Substitutions in a minibinder against a Nonomuraea DUF3558 protein

A loop tryptophan, beside strands bearing hydrophobic side chains, is the most distinctive residue of this site on the DUF3558 domain-containing protein from Nonomuraea. All structures and binding effects described here are computed, and none is measured.

Target: MRLGATSRMFAAALVCSAVLTGCSGEPEPPPQAEATKKLVADGDAVATWLGPRVTGLTKERADGPDRNSSCGPDQQRRFYIAKGDFTDPSKENPLSLVGTLKGELLSRGYHDEVVDNLDLWEDDTSVAVLVDPEARLTFILFARADSKPNVTIVGKTECYPRAG

Starting binder: RERLARRFQPAFRILEAAFFDTAEGRREYERWTGSPEYRRVLESGDRDAQVEFLERFKDEVQRLFPSEVLEELFDLIIDLHRR

Folding the sequences together gives this model.
Amino acid sequence: MRLGATSRMFAAALVCSAVLTGCSGEPEPPPQAEATKKLVADGDAVATWLGPRVTGLTKERADGPDRNSSCGPDQQRRFYIAKGDFTDPSKENPLSLVGTLKGELLSRGYHDEVVDNLDLWEDDTSVAVLVDPEARLTFILFARADSKPNVTIVGKTECYPRAG
Amino acid sequence: RERLARRFQPAFRILEAAFFDTAEGRREYERWTGSPEYRRVLESGDRDAQVEFLERFKDEVQRLFPSEVLEELFDLIIDLHRR
Repeated sequence: MRLGATSRMFAAALVCSAVLTGCSGEPEPPPQAEATKKLVADGDAVATWLGPRVTGLTKERADGPDRNSSCGPDQQRRFYIAKGDFTDPSKENPLSLVGTLKGELLSRGYHDEVVDNLDLWEDDTSVAVLVDPEARLTFILFARADSKPNVTIVGKTECYPRAG
Repeated sequence: RERLARRFQPAFRILEAAFFDTAEGRREYERWTGSPEYRRVLESGDRDAQVEFLERFKDEVQRLFPSEVLEELFDLIIDLHRR
């Protein structure tokens, strides 16, 4: 007839394993030069897509002691930073723009890390985080209509030992 | 009020995904998000309290792990919460 109420509990418990403890023995990241090459290629693809939609596009690549919220003093990471302002603000929607940039990165092996928080961002502001777990790369995408810069793209590598 | 609570937790998930990928960073993140104050501020739905909590978190993280990039992300998120 019926199996009882206990079956509901086990499904919820299994889903709560999102916290990746040290049990996985994190595999080694790709070499820094290889990760940096992909970071630049992916950042350039995003920036190329942005080019017609923004003015004053600046691009900045930095590796060094951005004494990182997450790197130790003997470590370093590379950044790819692109910023620009809407060419025609009346034709741009931050949520749609971030969604398109997200699609570009999804096609390049990234996963949307915080997909279900889109209702957090109003139509005039959007943020997304994309992670490539194999290359150990993260892109953070910002767009907002009400302040400058209207678009900010930040890519970063993992923390690597300082080359010296 | 419920909208503010929904913004507060996702804001922390964005910060975690973007910047807290070392043992020290994760430990500090977990110290803040596992605190009784975090829970009270979240459940209150109080915008000013949530902004103040984020500003204190930003200040501590910047003291421990200085980063211009992370500071920009914090500032963006805090601005979103002030609205």

The binder meets the site mainly through helices 1 and 5. Each mutant is made from the best design so far and compared with it.

Problem: What does A18K do in binder helix 1?

Solution: It is predicted to be severely damaging and is discarded. A18 rests against target I140, with a backbone hydrogen bond to target K156. The mutant cannot be placed reliably, so a poor fit for long, charged lysine is only an inference.

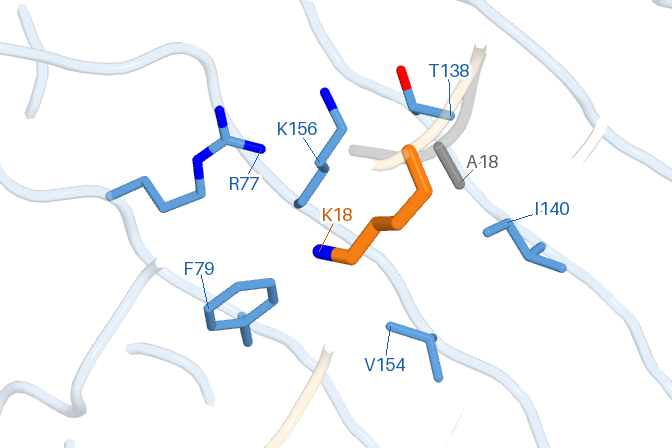
A18K near target I140 and K156, with the old side chain gray, the new one orange and target residues blue. These views use one predicted model apiece and draw its polar contacts as dashes; only those that persist from model to model count as bonds in the text.

Problem: How does S67A fare in a binder loop?

Solution: It is predicted to be tolerated, without gain, so serine stays. Serine grazes target R67, N68 and S69, and alanine grazes N68 and S70. The hydroxyl appears dispensable.

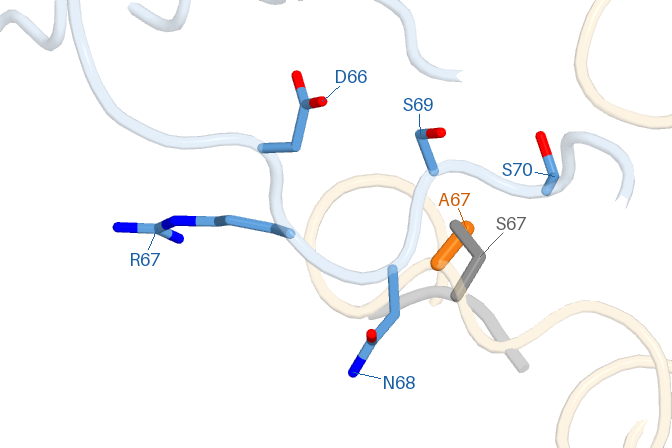
S67A near target R67, N68, S69 and S70.

Problem: What follows from E68D in helix 5?

Solution: The mutant is more likely to bind, by the model, and is kept. Glutamate has no lasting contact, whereas aspartate forms a salt bridge with target R67, perhaps because the shorter chain positions its charge better. Binder V69 and L73 also gain packing against target I81 and I140, respectively.

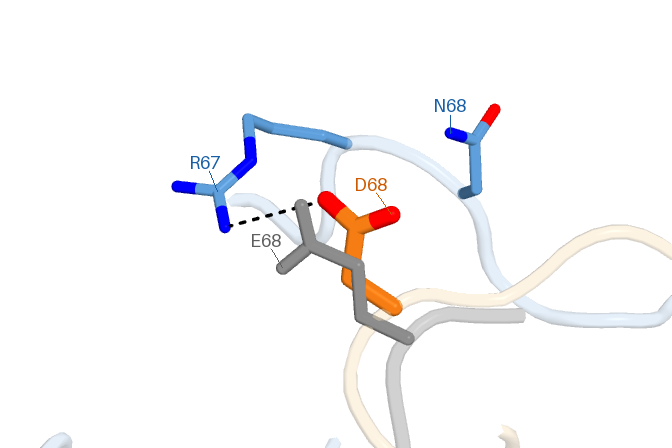
E68D near target R67 and N68.

Problem: What is the effect of F65Y in the loop before helix 5?

Solution: It is predicted to destabilize the complex and is dropped. Phenylalanine lies against target S70, but tyrosine only brushes S70 and C71, and binder V69 loses target V154. The added hydroxyl may be awkward to accommodate.

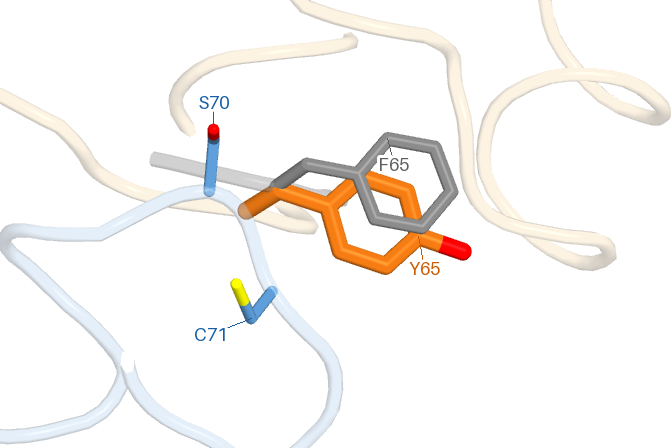
F65Y near target S70 and C71.

Problem: How does P10L in helix 1 compare?

Solution: It is superior by the score and is carried forward. Proline contacts target L118, while leucine reaches target D116, L120 and W121, and binder R7 also settles against W121. Leucine plausibly covers this hydrophobic loop better, and it restores a backbone NH to the helix.

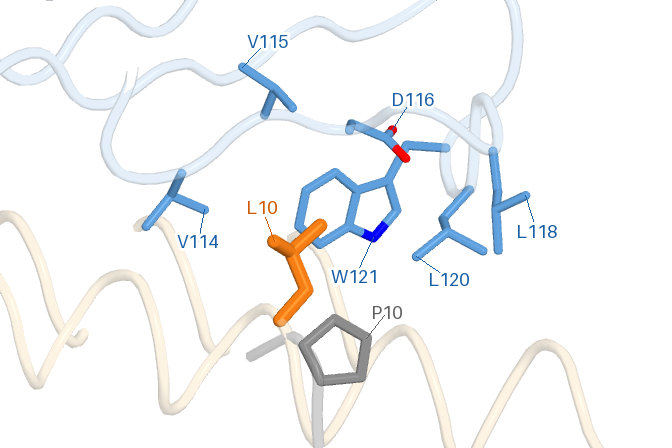
P10L near target D116, L118, L120 and W121.

Problem: What happens with R13E in helix 1, F65Y in the loop and L76A in helix 5 together?

Solution: The mutant is less likely to bind, by the model, and is set aside. Position 13 remains marginal near target V114, and Y65 retains target S70. A76 keeps target F142 but loses T152. F65Y is suspect from its earlier result, though the effects cannot be separated here.

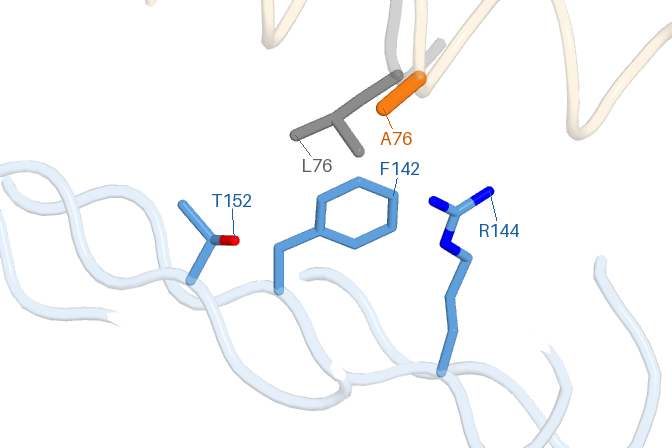
L76A near target F142, R144 and T152.

Problem: What does D79E do in helix 5?

Solution: The substitution is predicted to be tolerated but is not adopted. Aspartate only skims target R144 here, while the longer glutamate forms a salt bridge with it. Binder R83 loses its hydrogen bond to target T125, which may offset any benefit.

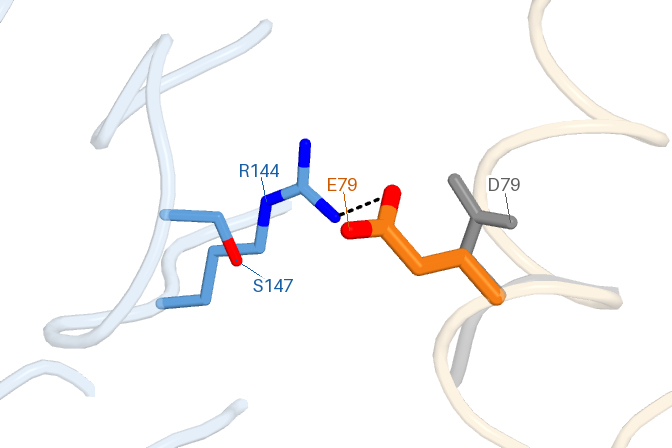
D79E near target R144 and S147.

Problem: How does R83N fare at the binder's C-terminus?

Solution: It is about level by the score, so arginine remains. A hydrogen bond to target T125 and a salt bridge with target D146 give way to a faint touch on R144. Such terminal polar contacts may be worth little because water competes for them.

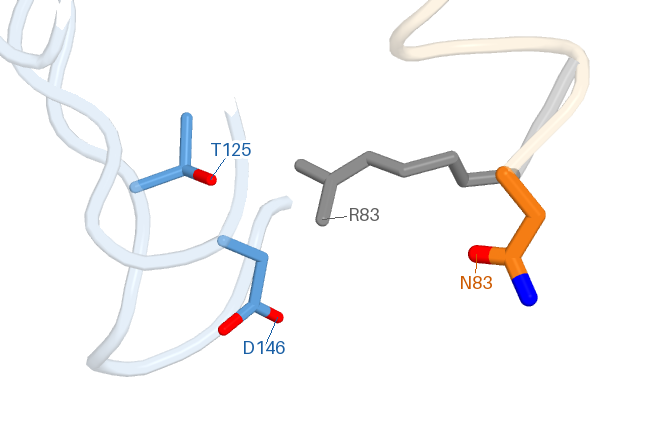
R83N near target T125 and D146.

Problem: What comes of combining R13Q in helix 1, G25L in helix 2 and L80I in helix 5?

Solution: The combination is predicted to stabilize the complex and becomes the best design so far. Q13 stays peripheral, and L25 lightly meets target S70 and R77, where glycine has no stable contact. I80 keeps leucine's contacts with target W121, T125 and F142 and adds R144. Binder I14, A18 and F19 gain packing too. A closer overall fit is plausible, but no single substitution can be credited.

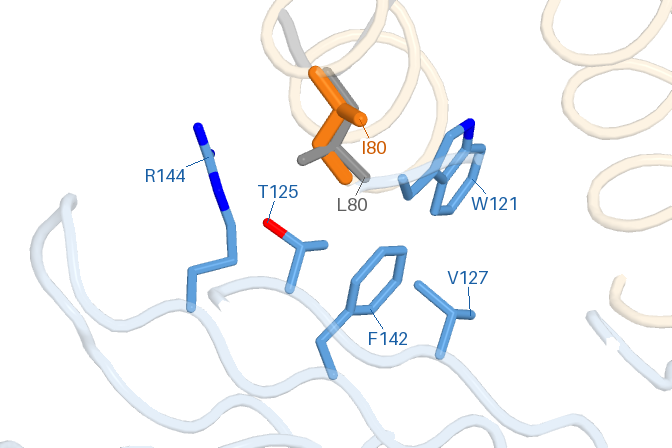
L80I near target W121, T125, F142 and R144.

Problem: What is the effect of L76G in helix 5?

Solution: It is predicted to be tolerated, with no advantage, and leucine stays. Packing against target F142 dwindles to light contact with F142 and R144, while binder V69 regains target V154. The contacts do not readily explain why losing leucine costs so little.

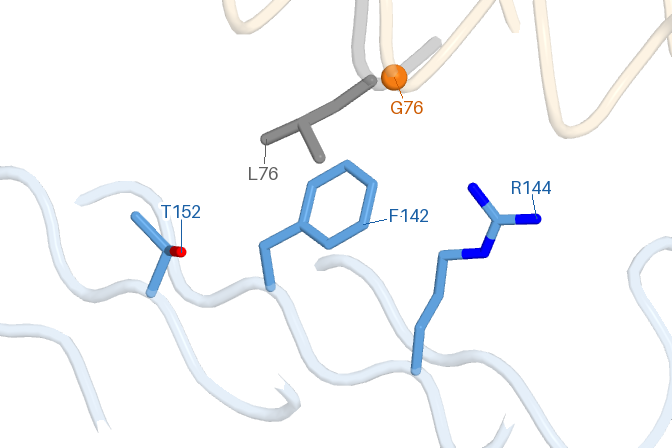
L76G near target F142, R144 and T152.

Problem: How does Q13E in helix 1 compare?

Solution: The mutant is about as likely to bind, by the model, and is not retained. Both side chains merely brush target V114, so charge seems unimportant here. With the L76G result, this strengthens the suspicion of F65Y in the earlier combination.

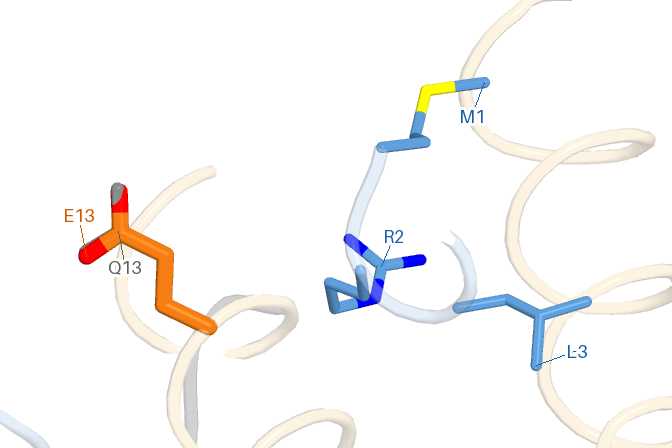
Q13E with target M1, R2 and L3.

Problem: What follows from A11S in helix 1, D21N in the next loop and D79E in helix 5?

Solution: Together they are predicted to be damaging and are rejected. S11 loses alanine's light touch on target W121. Neutral N21 gives up aspartate's salt bridges with target R77 and K156, while position 79 still pairs with target R144. Binder R3 and R7 also lose target L120. The missing charge at 21 is a likely cause, but it is not tested alone.

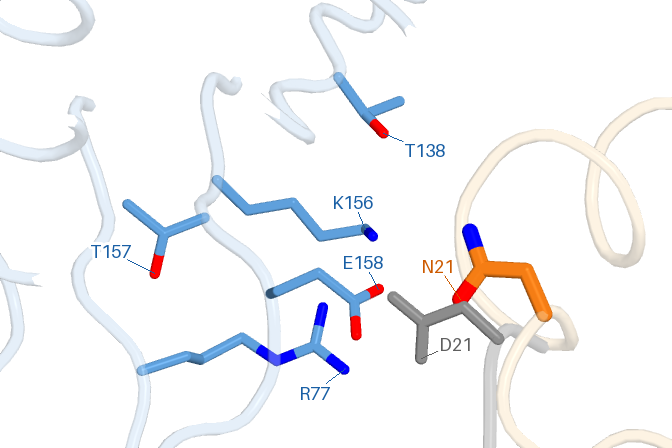
D21N near target R77, T138 and K156.

Problem: What does A18W do in helix 1?

Solution: The mutant is inferior by the score, so alanine stays. Tryptophan keeps target I140 and the backbone hydrogen bond to K156, loses V129, and reaches target F79 and V154. However, neighbouring binder F19 loses target R77, F79 and K156. Together with A18K, this suggests that bulk at 18 disturbs the fit.

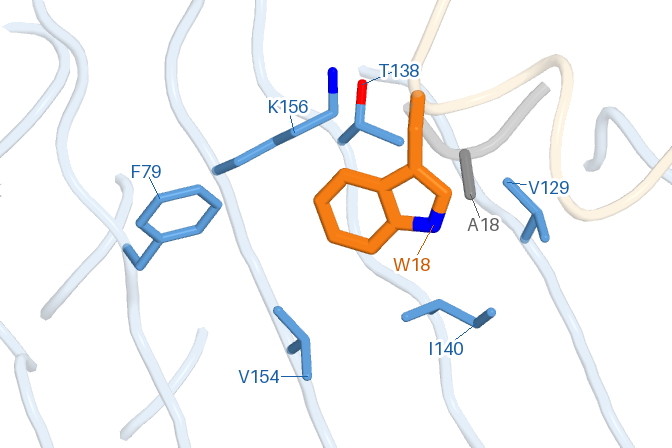
A18W near target F79, V129, I140, V154 and K156.

Problem: How does D79N fare in helix 5?

Solution: It is predicted to be neutral and is not kept. Aspartate bridges to target R144 in this design, and uncharged asparagine only grazes it. As D79E also suggests, this ion pair seems to contribute little.

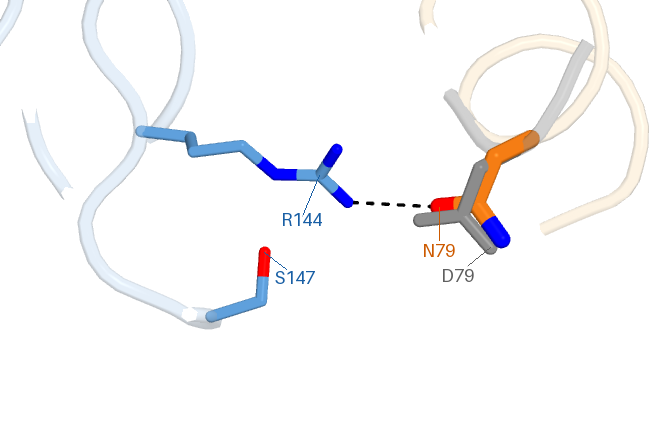
D79N near target R144 and S147.

Problem: What is the effect of R6K in helix 1?

Solution: The score shows no real difference, and arginine remains. Both residues lie against target L120, probably through the hydrocarbon stems they have in common.

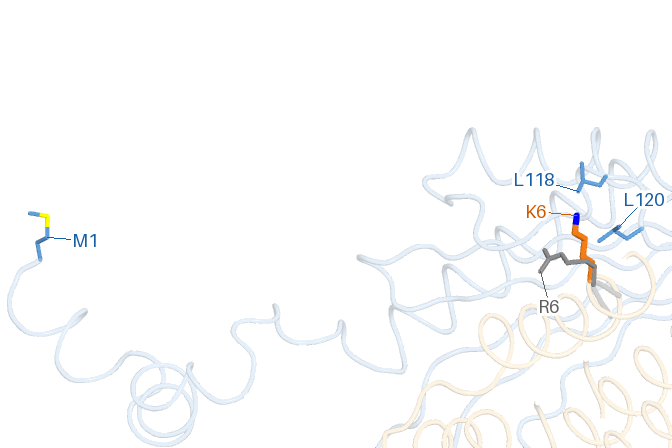
R6K near target L118 and L120.

Problem: What happens with E30N in helix 2?

Solution: Predicted binding is essentially unchanged, so glutamate stays. Neither residue makes a persistent contact with the target, which fits a position outside the interface.

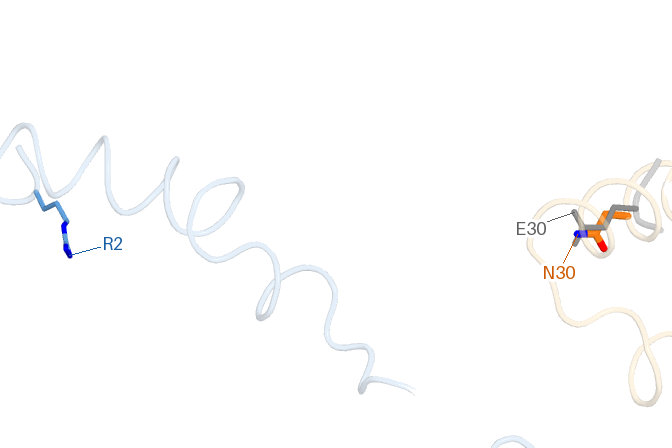
E30N with target R2.

Problem: How does I80D in helix 5 compare?

Solution: It is predicted to be tolerated but brings no gain and is left out. Aspartate loses isoleucine's packing on target F142 and R144, keeps W121 and hydrogen bonds to T125. Binder R83 also no longer sits close to the like charge of target R144. These polar gains may balance the lost packing.

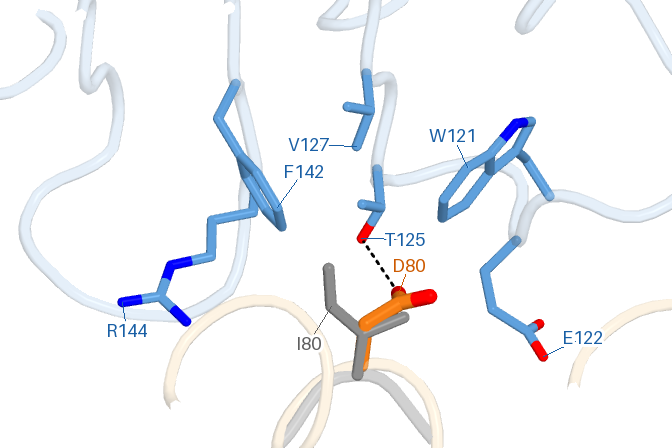
I80D near target W121, T125, F142 and R144.

The best design overall carries P10L, R13Q, G25L, E68D and L80I. It is far superior to the start by the score, with a confidently predicted interface.

Final binder: RERLARRFQLAFQILEAAFFDTAELRREYERWTGSPEYRRVLESGDRDAQVEFLERFKDEVQRLFPSDVLEELFDLIIDIHRR

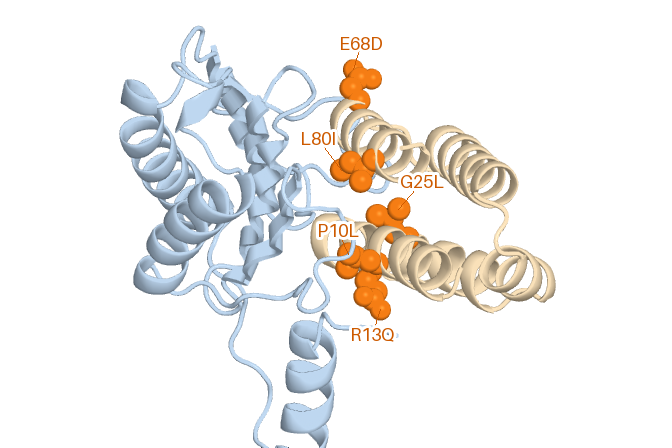
The final complex, with the target pale blue, the binder pale orange and side chains that differ from the start as orange spheres.

The predictions favor hydrophobic cover for the target's L120 and W121 loop, with leucine at binder position 10 supported by R7 and I14. Over the target's strands, they favor a small alanine at binder 18, which meets V129 and I140 and leaves binder F19 room against F79. Binder V69, L73 and I77 extend the packing across target F79 and F142, although substitutions there are untested.

They also favor phenylalanine at binder 65 and aspartate at 68, though the latter's salt bridge is not evident in the final model. An acid at binder 21, facing target R77 and K156, is probably worth keeping. Binder positions 6, 13, 30, 67, 76, 79, 80 and 83 each accept a substitution with little predicted effect. The changes to avoid, by the model, are a large or positively charged side chain at 18, tyrosine at 65 and, less certainly, loss of the negative charge at 21.